# Shaping a nanobody against a DUF7553 family protein

How does a binder grip a surface crowded with charges? This site on a DUF7553 family protein from Haloarculaceae mixes acidic, basic and polar side chains with a few hydrophobic ones, across helices and a loop. Covering polar groups costs them their water, which new contacts must repay.

Target sequence: MASRLAIARDAVQTASERTDDPTVHEQCQSIVQALSGLAGEETLDDDVREGDRLEQLEHQLVKLGDQTDGVVQRQLSVARDNIDRFRQERAPDWESDSQ

Starting nanobody: EVQLVESGGGLVQAGGSLGLSCSASGLTSEFAIFGWYRQAPGKQREFVARISVSGRTKYADTVKGRFTISRDNAKNTVYLQMNSLKPEDTAVYYCSSDLITGTRYWGQGTLVTVSS

A model of the two together, with the target as the first chain:
Amino acid sequence: MASRLAIARDAVQTASERTDDPTVHEQCQSIVQALSGLAGEETLDDDVREGDRLEQLEHQLVKLGDQTDGVVQRQLSVARDNIDRFRQERAPDWESDSQ
Amino acid sequence: EVQLVESGGGLVQAGGSLGLSCSASGLTSEFAIFGWYRQAPGKQREFVARISVSGRTKYADTVKGRFTISRDNAKNTVYLQMNSLKPEDTAVYYCSSDLITGTRYWGQGTLVTVSS
């Protein structure tokens, strides 16, 4: 069964394989690495909240989507949609630190 | 290459205020999570404040209500406003930046001394 983060990672991987822009490729690979860590359900033993990491990823996906088109852009949109849904499903957990 | 340079440190009287700045280069600031940490002599580096890409903040309990982190992405700069300073706030203050991969970069630090 694929999780939302695994679906997002696979979409970004596809985008990285379809782009011929080296900069887009590099950024996609960084996003794949970040999503792989989060999707593995490994504890990120650092002082940055999961929600802030997901927000960071989503922000970069938006900017990358603005710089792309075609199949690359559509795959980045799939990734963003799945991250956004994942964040909504977990919103109560990461909002507790804002108080 | 990513570089973070802190400034604004100095000597200040207890109860006073001091503003720190952190200039970032070699990265696109709008994509980074920034933080401030401090290290007093003989102690471990400790978390002070963090600001997310959208501006959400978190503070250590010891500084809540006295310190404010902010960012200006257009200037590639992160700030720490420190009010109601106490001798316990004496430390070298370090700026940090977290890239999307989780890699964290550090500045060289700026010394803040709060005299009683």
């Amino acid at each position: 069964m694929a999780s939302r983060l695994a679906i997002a990672r696979d979409a970004v991987q596809t985008a990285s394989e379809r782009t011929d822009d080296p900069t887009v490729h590099e950024q996609c690979q960084s996003i794949v690495q970040a999503l792989s860590g989060l999707a593995g359900e490994e504890t990120l033993d650092d002082d940055v909240r999961e929600g802030d990491r997901l927000e960071q990823l989503e922000h970069q996906l938006v900017k990358l989507g603005d710089q792309t088109d075609g199949v690359v852009q559509r795959q980045l949109s799939v990734a963003r949609d799945n991250i956004d849904r994942f964040r909504q499903e977990r919103a109560p957990d990461w909002e507790s630190d804002s108080q | 290459e990513v570089q973070l340079v802190e400034s604004g440190g100095g000597l200040v009287q207890a109860g006073g205020s001091l503003g720190l700045s952190c200039s970032a280069s070699g990265l696109t600031s709008e994509f980074a999570i920034f933080g401030w940490y401090r290290q007093a002599p003989g102690k471990q580096r400790e978390f002070v404040a963090r600001i997310s890409v959208s501006g959400r903040t978190k503070y250590a309990d010891t500084v809540k209500g006295r310190f404010t982190i902010s960012r200006d992405n257009a200037k590639n700069t992160v700030y720490l406003q420190m009010n109601s300073l106490k001798p316990e706030d004496t430390a070298v203050y370090y700026c940090s930046s977290d890239l999307i991969t989780g890699t964290r970069y550090w500045g060289q630090g700026t010394l803040v001394t709060v005299s009683s």

Every structure and binding effect here is computed, and none is measured. Numbering runs sequentially along each chain, without an antibody scheme. Mutations are always in the binder, and each mutant is compared with the parent sequence, the best design so far.

## S to H at position 52, R to N at position 104

S52 in CDR2 touches target D52 and hydrogen-bonds to target E55, while R104 in CDR3 salt-bridges target D47. Is the prediction stronger binding, weaker binding or no change?

Much weaker. H52 makes new contacts but drops the E55 hydrogen bond, and both N104 and binder Y37 lose target D47. Releasing that acidic loop probably contributes.

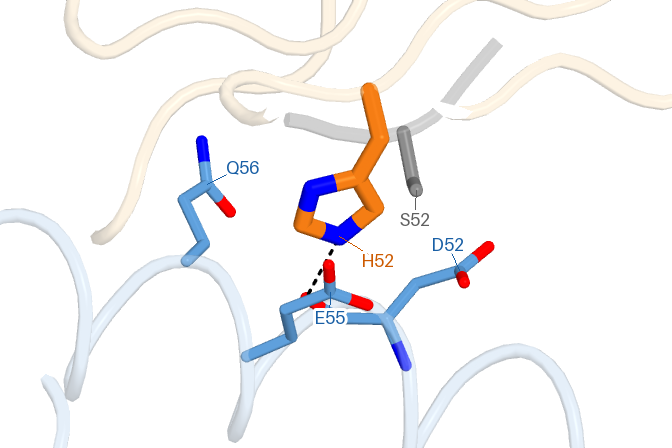
S to H at position 52 beside target D52, E55 and Q56, with the old side chain gray, the new orange and target residues blue. Here and below, any dashes link polar atoms that lie close in one sampled model; only those that persist from model to model count as bonds in the text.

## R to S at position 50, S to A at position 54

In CDR2, R50 contacts target D47 and V48, and S54 hydrogen-bonds to target E55. Is this mutant a stronger or weaker predicted binder?

Neither, and the parent stays. S50 only grazes D47, but binder F47 now packs there and A54 keeps a backbone bond to E55, perhaps compensating.

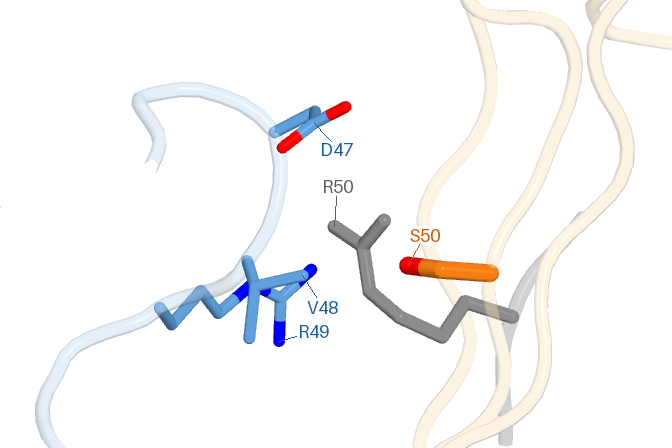
R to S at position 50, with target D47, V48 and R49.

## I to L at position 33, D to I at position 98

I33 in CDR1 rests against target D52 and Q56. D98 in CDR3 salt-bridges target R53. Is predicted binding better or worse?

Better, so this becomes the parent sequence. L33 keeps the same partners, I98 packs against target V48, and binder R104 gains a salt bridge to target D45. Nonpolar packing may suit this spot better than charge, though neither mutation is tested alone.

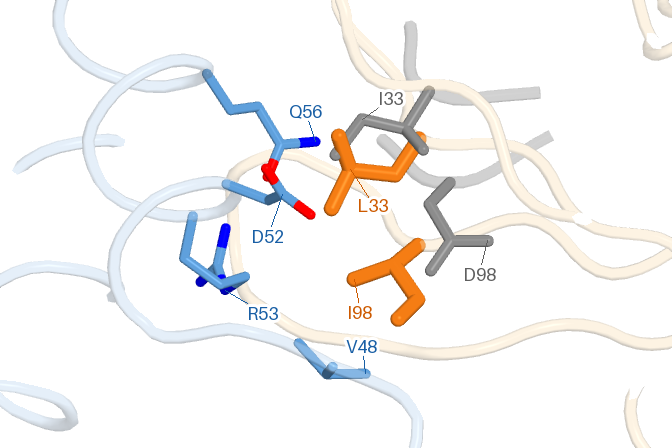
I to L at position 33 and D to I at position 98, with target V48, D52, R53 and Q56.

## E to Q at position 30, L to D at position 33

In CDR1, E30 salt-bridges target K63, and L33 lies against target D52 and Q56. What happens to the modelled bound state?

It is severely destabilised, and no reliable pose emerges. An aspartate beside target D52 plausibly brings repulsion.

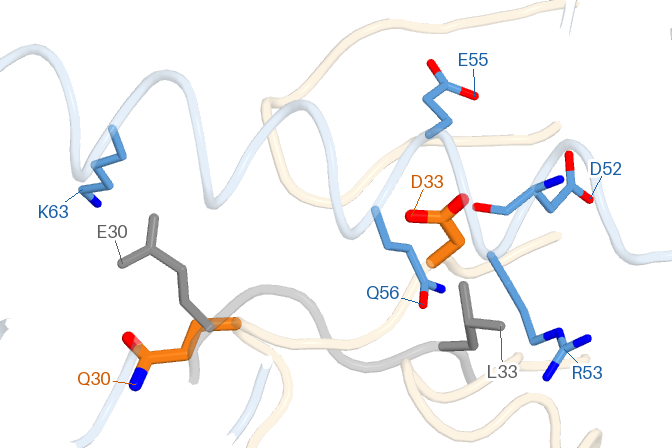
E to Q at position 30 and L to D at position 33, with target D52, Q56 and K63.

## F to L at position 31, L to P at position 33

F31 in CDR1 covers target H59, Q60 and K63, while L33 touches target D52 and Q56. Is this mutant likely to be stickier?

No, it is predicted to be far less sticky. L31 keeps only a backbone bond to Q56, and P33 loses D52. Proline may distort the loop, loosening both contacts.

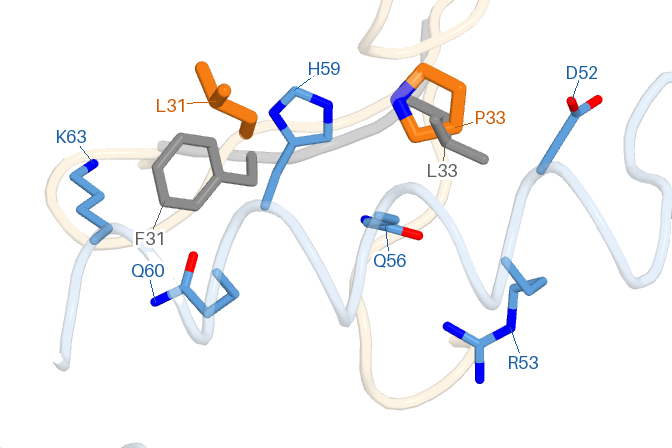
F to L at position 31 and L to P at position 33, with target D52, Q56, H59, Q60 and K63.

## T to D at position 28, S to I at position 29, L to G at position 99

In CDR1, T28 brushes target Q27 and S29 hydrogen-bonds to target Q60. The backbone of L99 in CDR3 bonds to target R53. Do these mutations make binding less effective?

No, the prediction improves, and all three enter the parent sequence. D28 and I29 make no lasting contact, but G99 adds a backbone bond to target Q56. Binder E30 swaps target K63 for H59. The loops may settle more favorably.

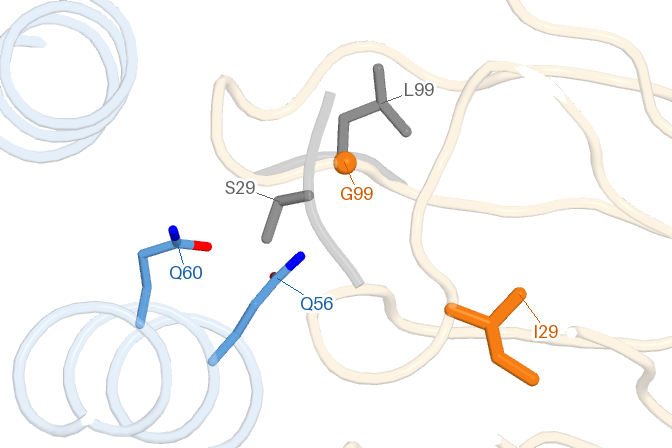
L to G at position 99 and S to I at position 29, with target Q56 and Q60.

## G to P at position 99, I to L at position 100

G99 bonds to target R53 and Q56, and I100 nestles among target S30, I31, Q56, L57 and Q60. Stronger, weaker or unchanged?

Predicted binding is weaker. L100 additionally reaches target A34, but P99, lacking a backbone NH, loses the Q56 bond. Proline may also strain CDR3.

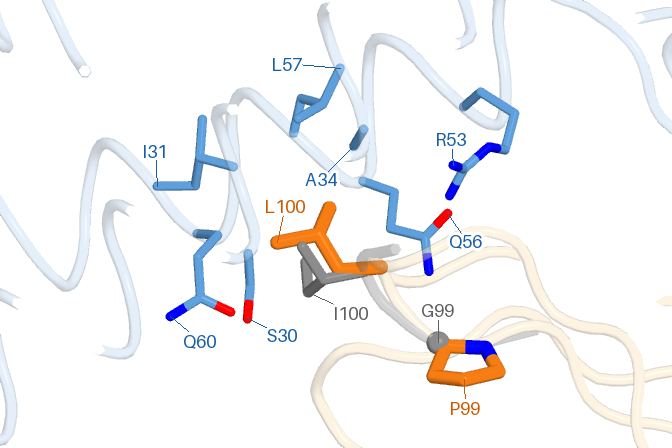
G to P at position 99 and I to L at position 100, with target S30, I31, A34, R53, Q56 and L57.

## R to K at position 50, S to Y at position 52, V to D at position 53

R50 bonds to target D47 and D52, S52 bonds to target E55, and V53 packs against target E55, Q56 and H59. Is this a stronger binder or a weaker one?

A far weaker one in prediction, with no trustworthy pose. Tyrosine may crowd the interface, and aspartate may repel E55.

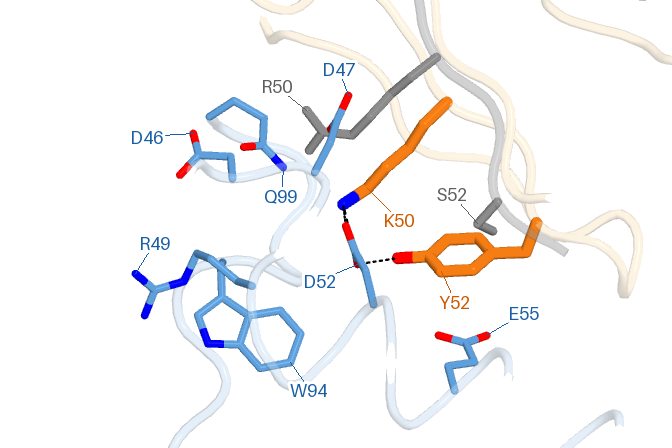
R to K at position 50 and S to Y at position 52, with target D47, R49, D52 and E55.

## F to Y at position 31, L to H at position 33

F31 lies across target H59, Q60 and K63, and L33 across target D52, R53 and Q56. Does the mutant bind better or worse?

Much worse by computation, without a dependable pose. Both mutations add polar groups to packing surfaces, where they may lack partners.

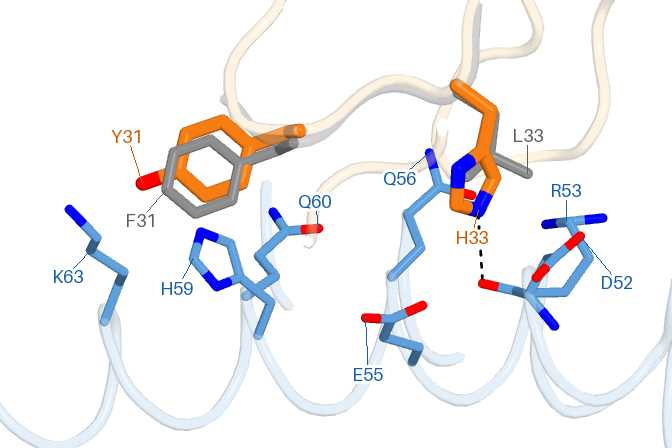
F to Y at position 31 and L to H at position 33, with target D52, R53, Q56, H59, Q60 and K63.

## K to R at position 58, G to I at position 99

K58 in CDR2 skims target D97, and G99 bonds to target R53 and Q56. How does the modelled bound state respond?

It is essentially unaltered, and the parent stays. R58 packs against the like-charged target R49, I99 loses the Q56 bond, and binder E30 regains target K63. Gains and losses may cancel, and glycine appears dispensable.

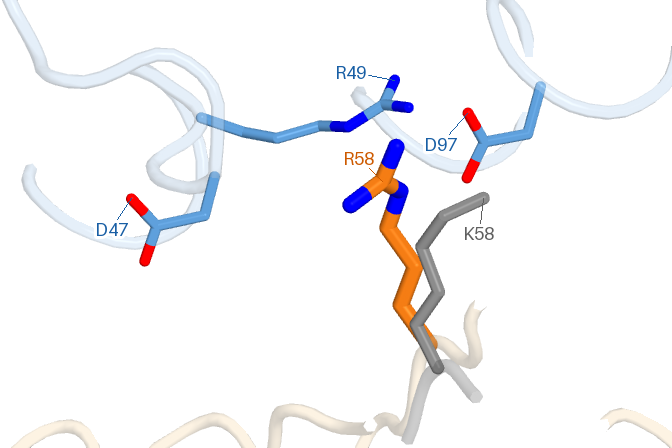
K to R at position 58, with target D47, R49 and D97.

## F to G at position 31, R to P at position 104

F31 covers target H59, Q60 and K63, while R104 salt-bridges target D45 and D47. Is the mutant likely to be stickier?

No, far less sticky in prediction. The ring's packing and both salt bridges vanish, and new contacts elsewhere apparently cannot replace them.

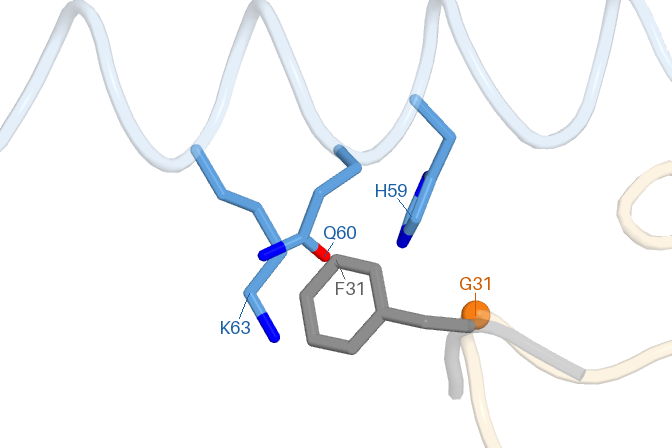
F to G at position 31, with target H59, Q60 and K63.

## L to Q at position 33, I to L at position 98

L33 touches target D52, R53 and Q56, and I98 packs against target V48. Is the mutant less effective?

Yes, predicted binding drops sharply, and the pose is uncertain. Glutamine may be too polar here, though the reshaped side chain at 98 could contribute.

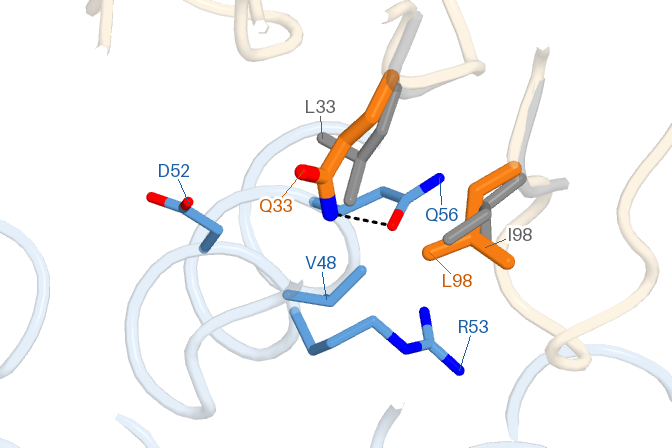
L to Q at position 33 and I to L at position 98, with target V48, D52, R53 and Q56.

## L to M at position 33, R to D at position 50

L33 packs against target D52, R53 and Q56. R50 bonds to target D47 and D52, close to target R49. Which bin fits: stronger, weaker or unchanged?

Weaker, by prediction. M33 keeps the same partners, while D50 trades the old bonds for a salt bridge to R49. An acid may sit poorly among the target's aspartates.

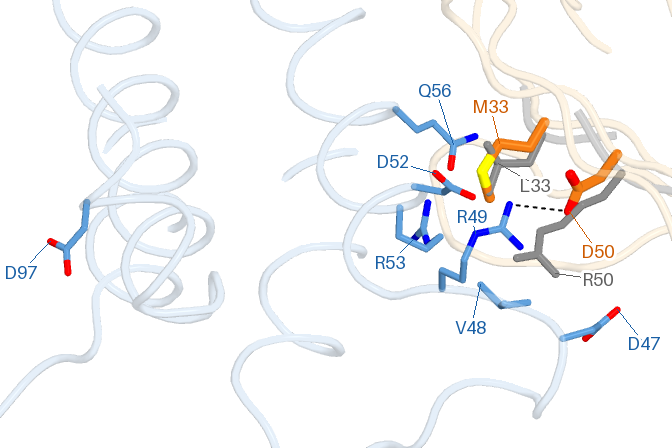
L to M at position 33 and R to D at position 50, with target D47, R49, D52, R53 and Q56.

## S to E at position 52, I to Y at position 100, R to T at position 104

S52 bonds to target E55, I100 sits against target I31 and L57, and R104 pairs with target D45 and D47. Is the result a stronger or weaker binder?

A much weaker predicted binder, with no convincing pose. Repulsion from E55, crowding by tyrosine and lost salt bridges are all plausible causes.

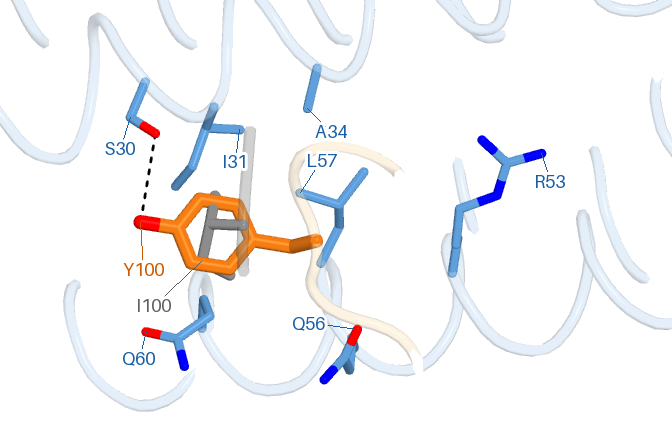
I to Y at position 100, with target S30, I31, A34, Q56 and L57.

## F to N at position 34, K to Y at position 58

F34 in CDR1 has no lasting target contact, and K58 only brushes target D97. Is predicted binding better or worse?

Better, and both mutations join the parent sequence. Y58 packs against target R49 and D52 and hydrogen-bonds to D52, plausibly explaining the gain. N34 makes no steady contact but could act indirectly, since binder I98 leaves target V48.

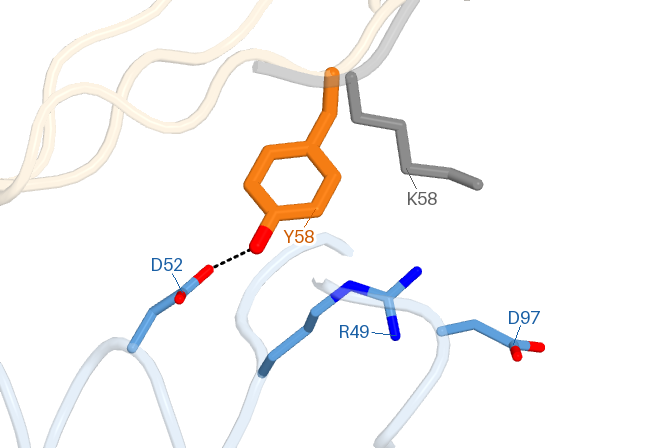
K to Y at position 58, with target R49, D52 and D97.

## S to N at position 52, S to Y at position 54

Both serines hydrogen-bond to target E55. What is the effect on the modelled bound state?

Little changes, so the parent stays. N52 bonds to target D52 and E55, while Y54 exchanges its hydrogen bond for packing against E55 and target H59, apparently an even trade.

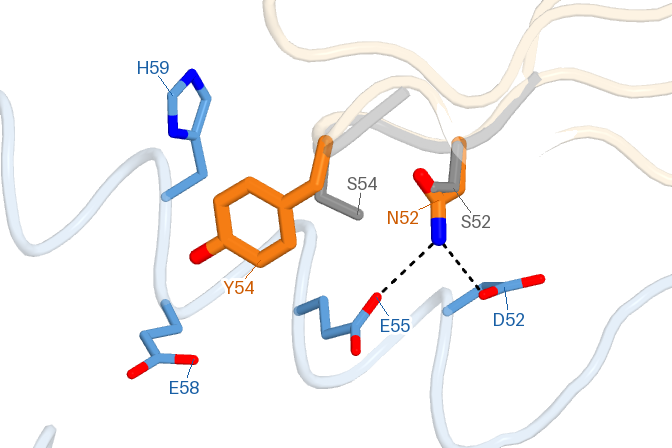
S to N at position 52 and S to Y at position 54, with target D52, E55 and H59.

## F to L at position 31, L to Y at position 33

F31 rests on target H59, Q60 and K63, and L33 on target D52, R53 and Q56. Is greater stickiness likely?

No, predicted binding is far weaker. L31 keeps its partners this time. Y33 hydrogen-bonds to D52 but loses R53 and Q56, and binder Y58 loses its D52 bond, suggesting that the new ring fits poorly.

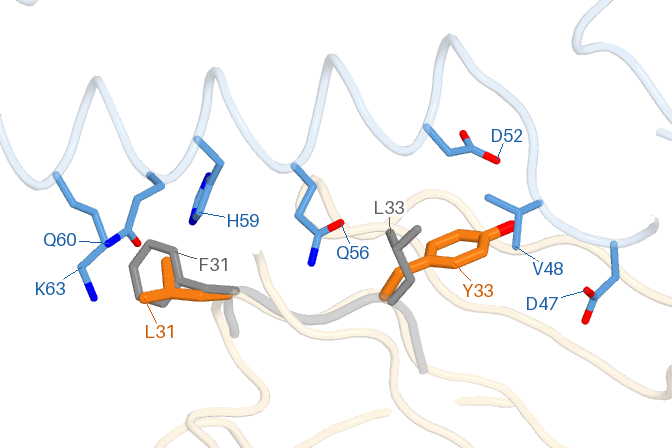
F to L at position 31 and L to Y at position 33, with target D52, Q56, H59, Q60 and K63.

## A to V at position 32, L to I at position 33

A32 in CDR1 grazes target Q56, and L33 touches target D52, R53 and Q56. Does binding become less effective?

Yes, according to the prediction. Both positions keep their partners and binder I98 regains target V48, so the contacts do not explain the decline.

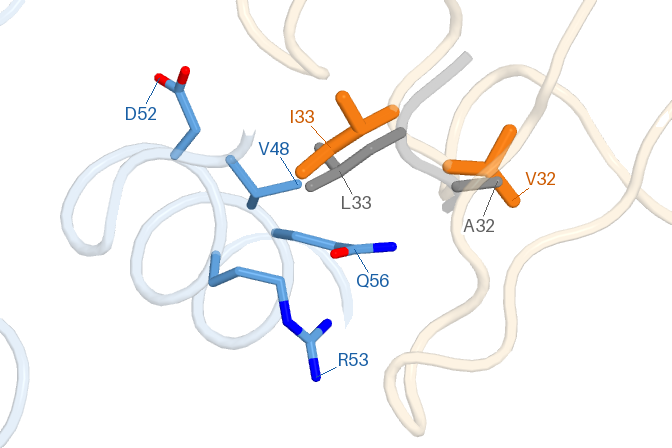
A to V at position 32 and L to I at position 33, with target V48, D52, R53 and Q56.

## L to H at position 33, R to Y at position 56, T to S at position 101

L33 touches target D52, R53 and Q56, R56 in CDR2 salt-bridges target D52 and E55, and T101 in CDR3 meets target S30 and Q33. Stronger, weaker or unchanged?

Much weaker in prediction. S101 keeps its contacts and H33 gains hydrogen bonds, but Y56 disengages and binder S52 loses target E55. Abandoning those acids probably hurts.

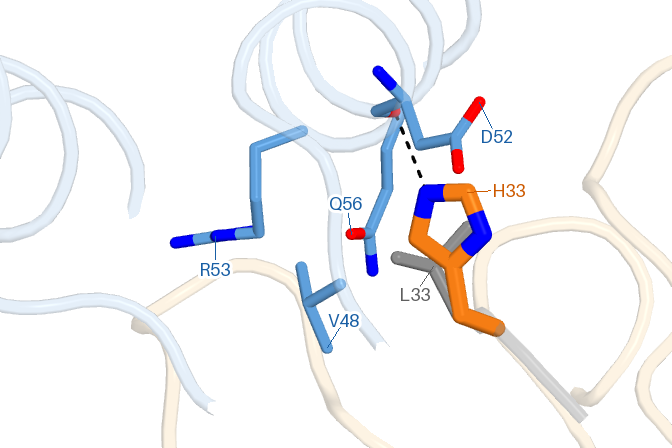
L to H at position 33, with target V48, D52, R53 and Q56.

## What this target wants

The best design carries D28, I29, L33, N34, Y58, I98 and G99. It is predicted to bind far better than the start, with a confidently modelled interface.

Final sequence: EVQLVESGGGLVQAGGSLGLSCSASGLDIEFALNGWYRQAPGKQREFVARISVSGRTYYADTVKGRFTISRDNAKNTVYLQMNSLKPEDTAVYYCSSIGITGTRYWGQGTLVTVSS

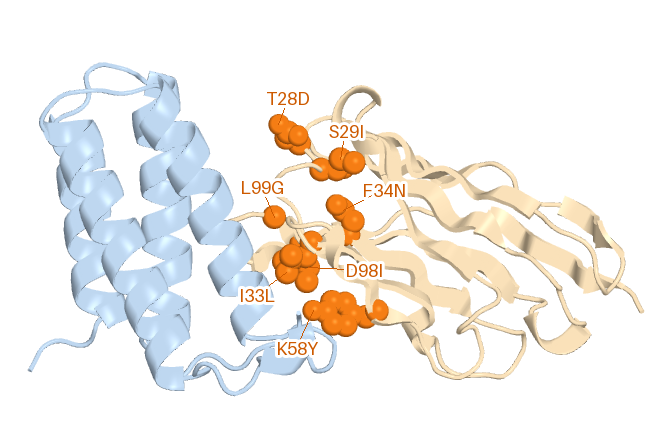
The final complex, with the target pale blue, the binder pale orange and side chains that differ from the start as orange spheres.

The predictions favor nonpolar side chains against the helices: binder F31 over target H59, Q60 and K63, L33 against target D52, R53 and Q56, and I100 beside target I31 and L57. Binder I98 and G99 add backbone bonds to target Q56.

Around that core, they favor partners for the target's acids: binder R104 for D45 and D47, R56 for D52 and E55, a small hydrogen-bonding residue at 52 for E55, and Y58 for D52. Positions 50, 54 and 99 allow some variation.

They disfavor polar or aromatic residues at 33, rings at 52, acids facing target acids, prolines at the loop positions tried, and losing F31 or R104. Because mutations always come in groups, each of these preferences remains an inference.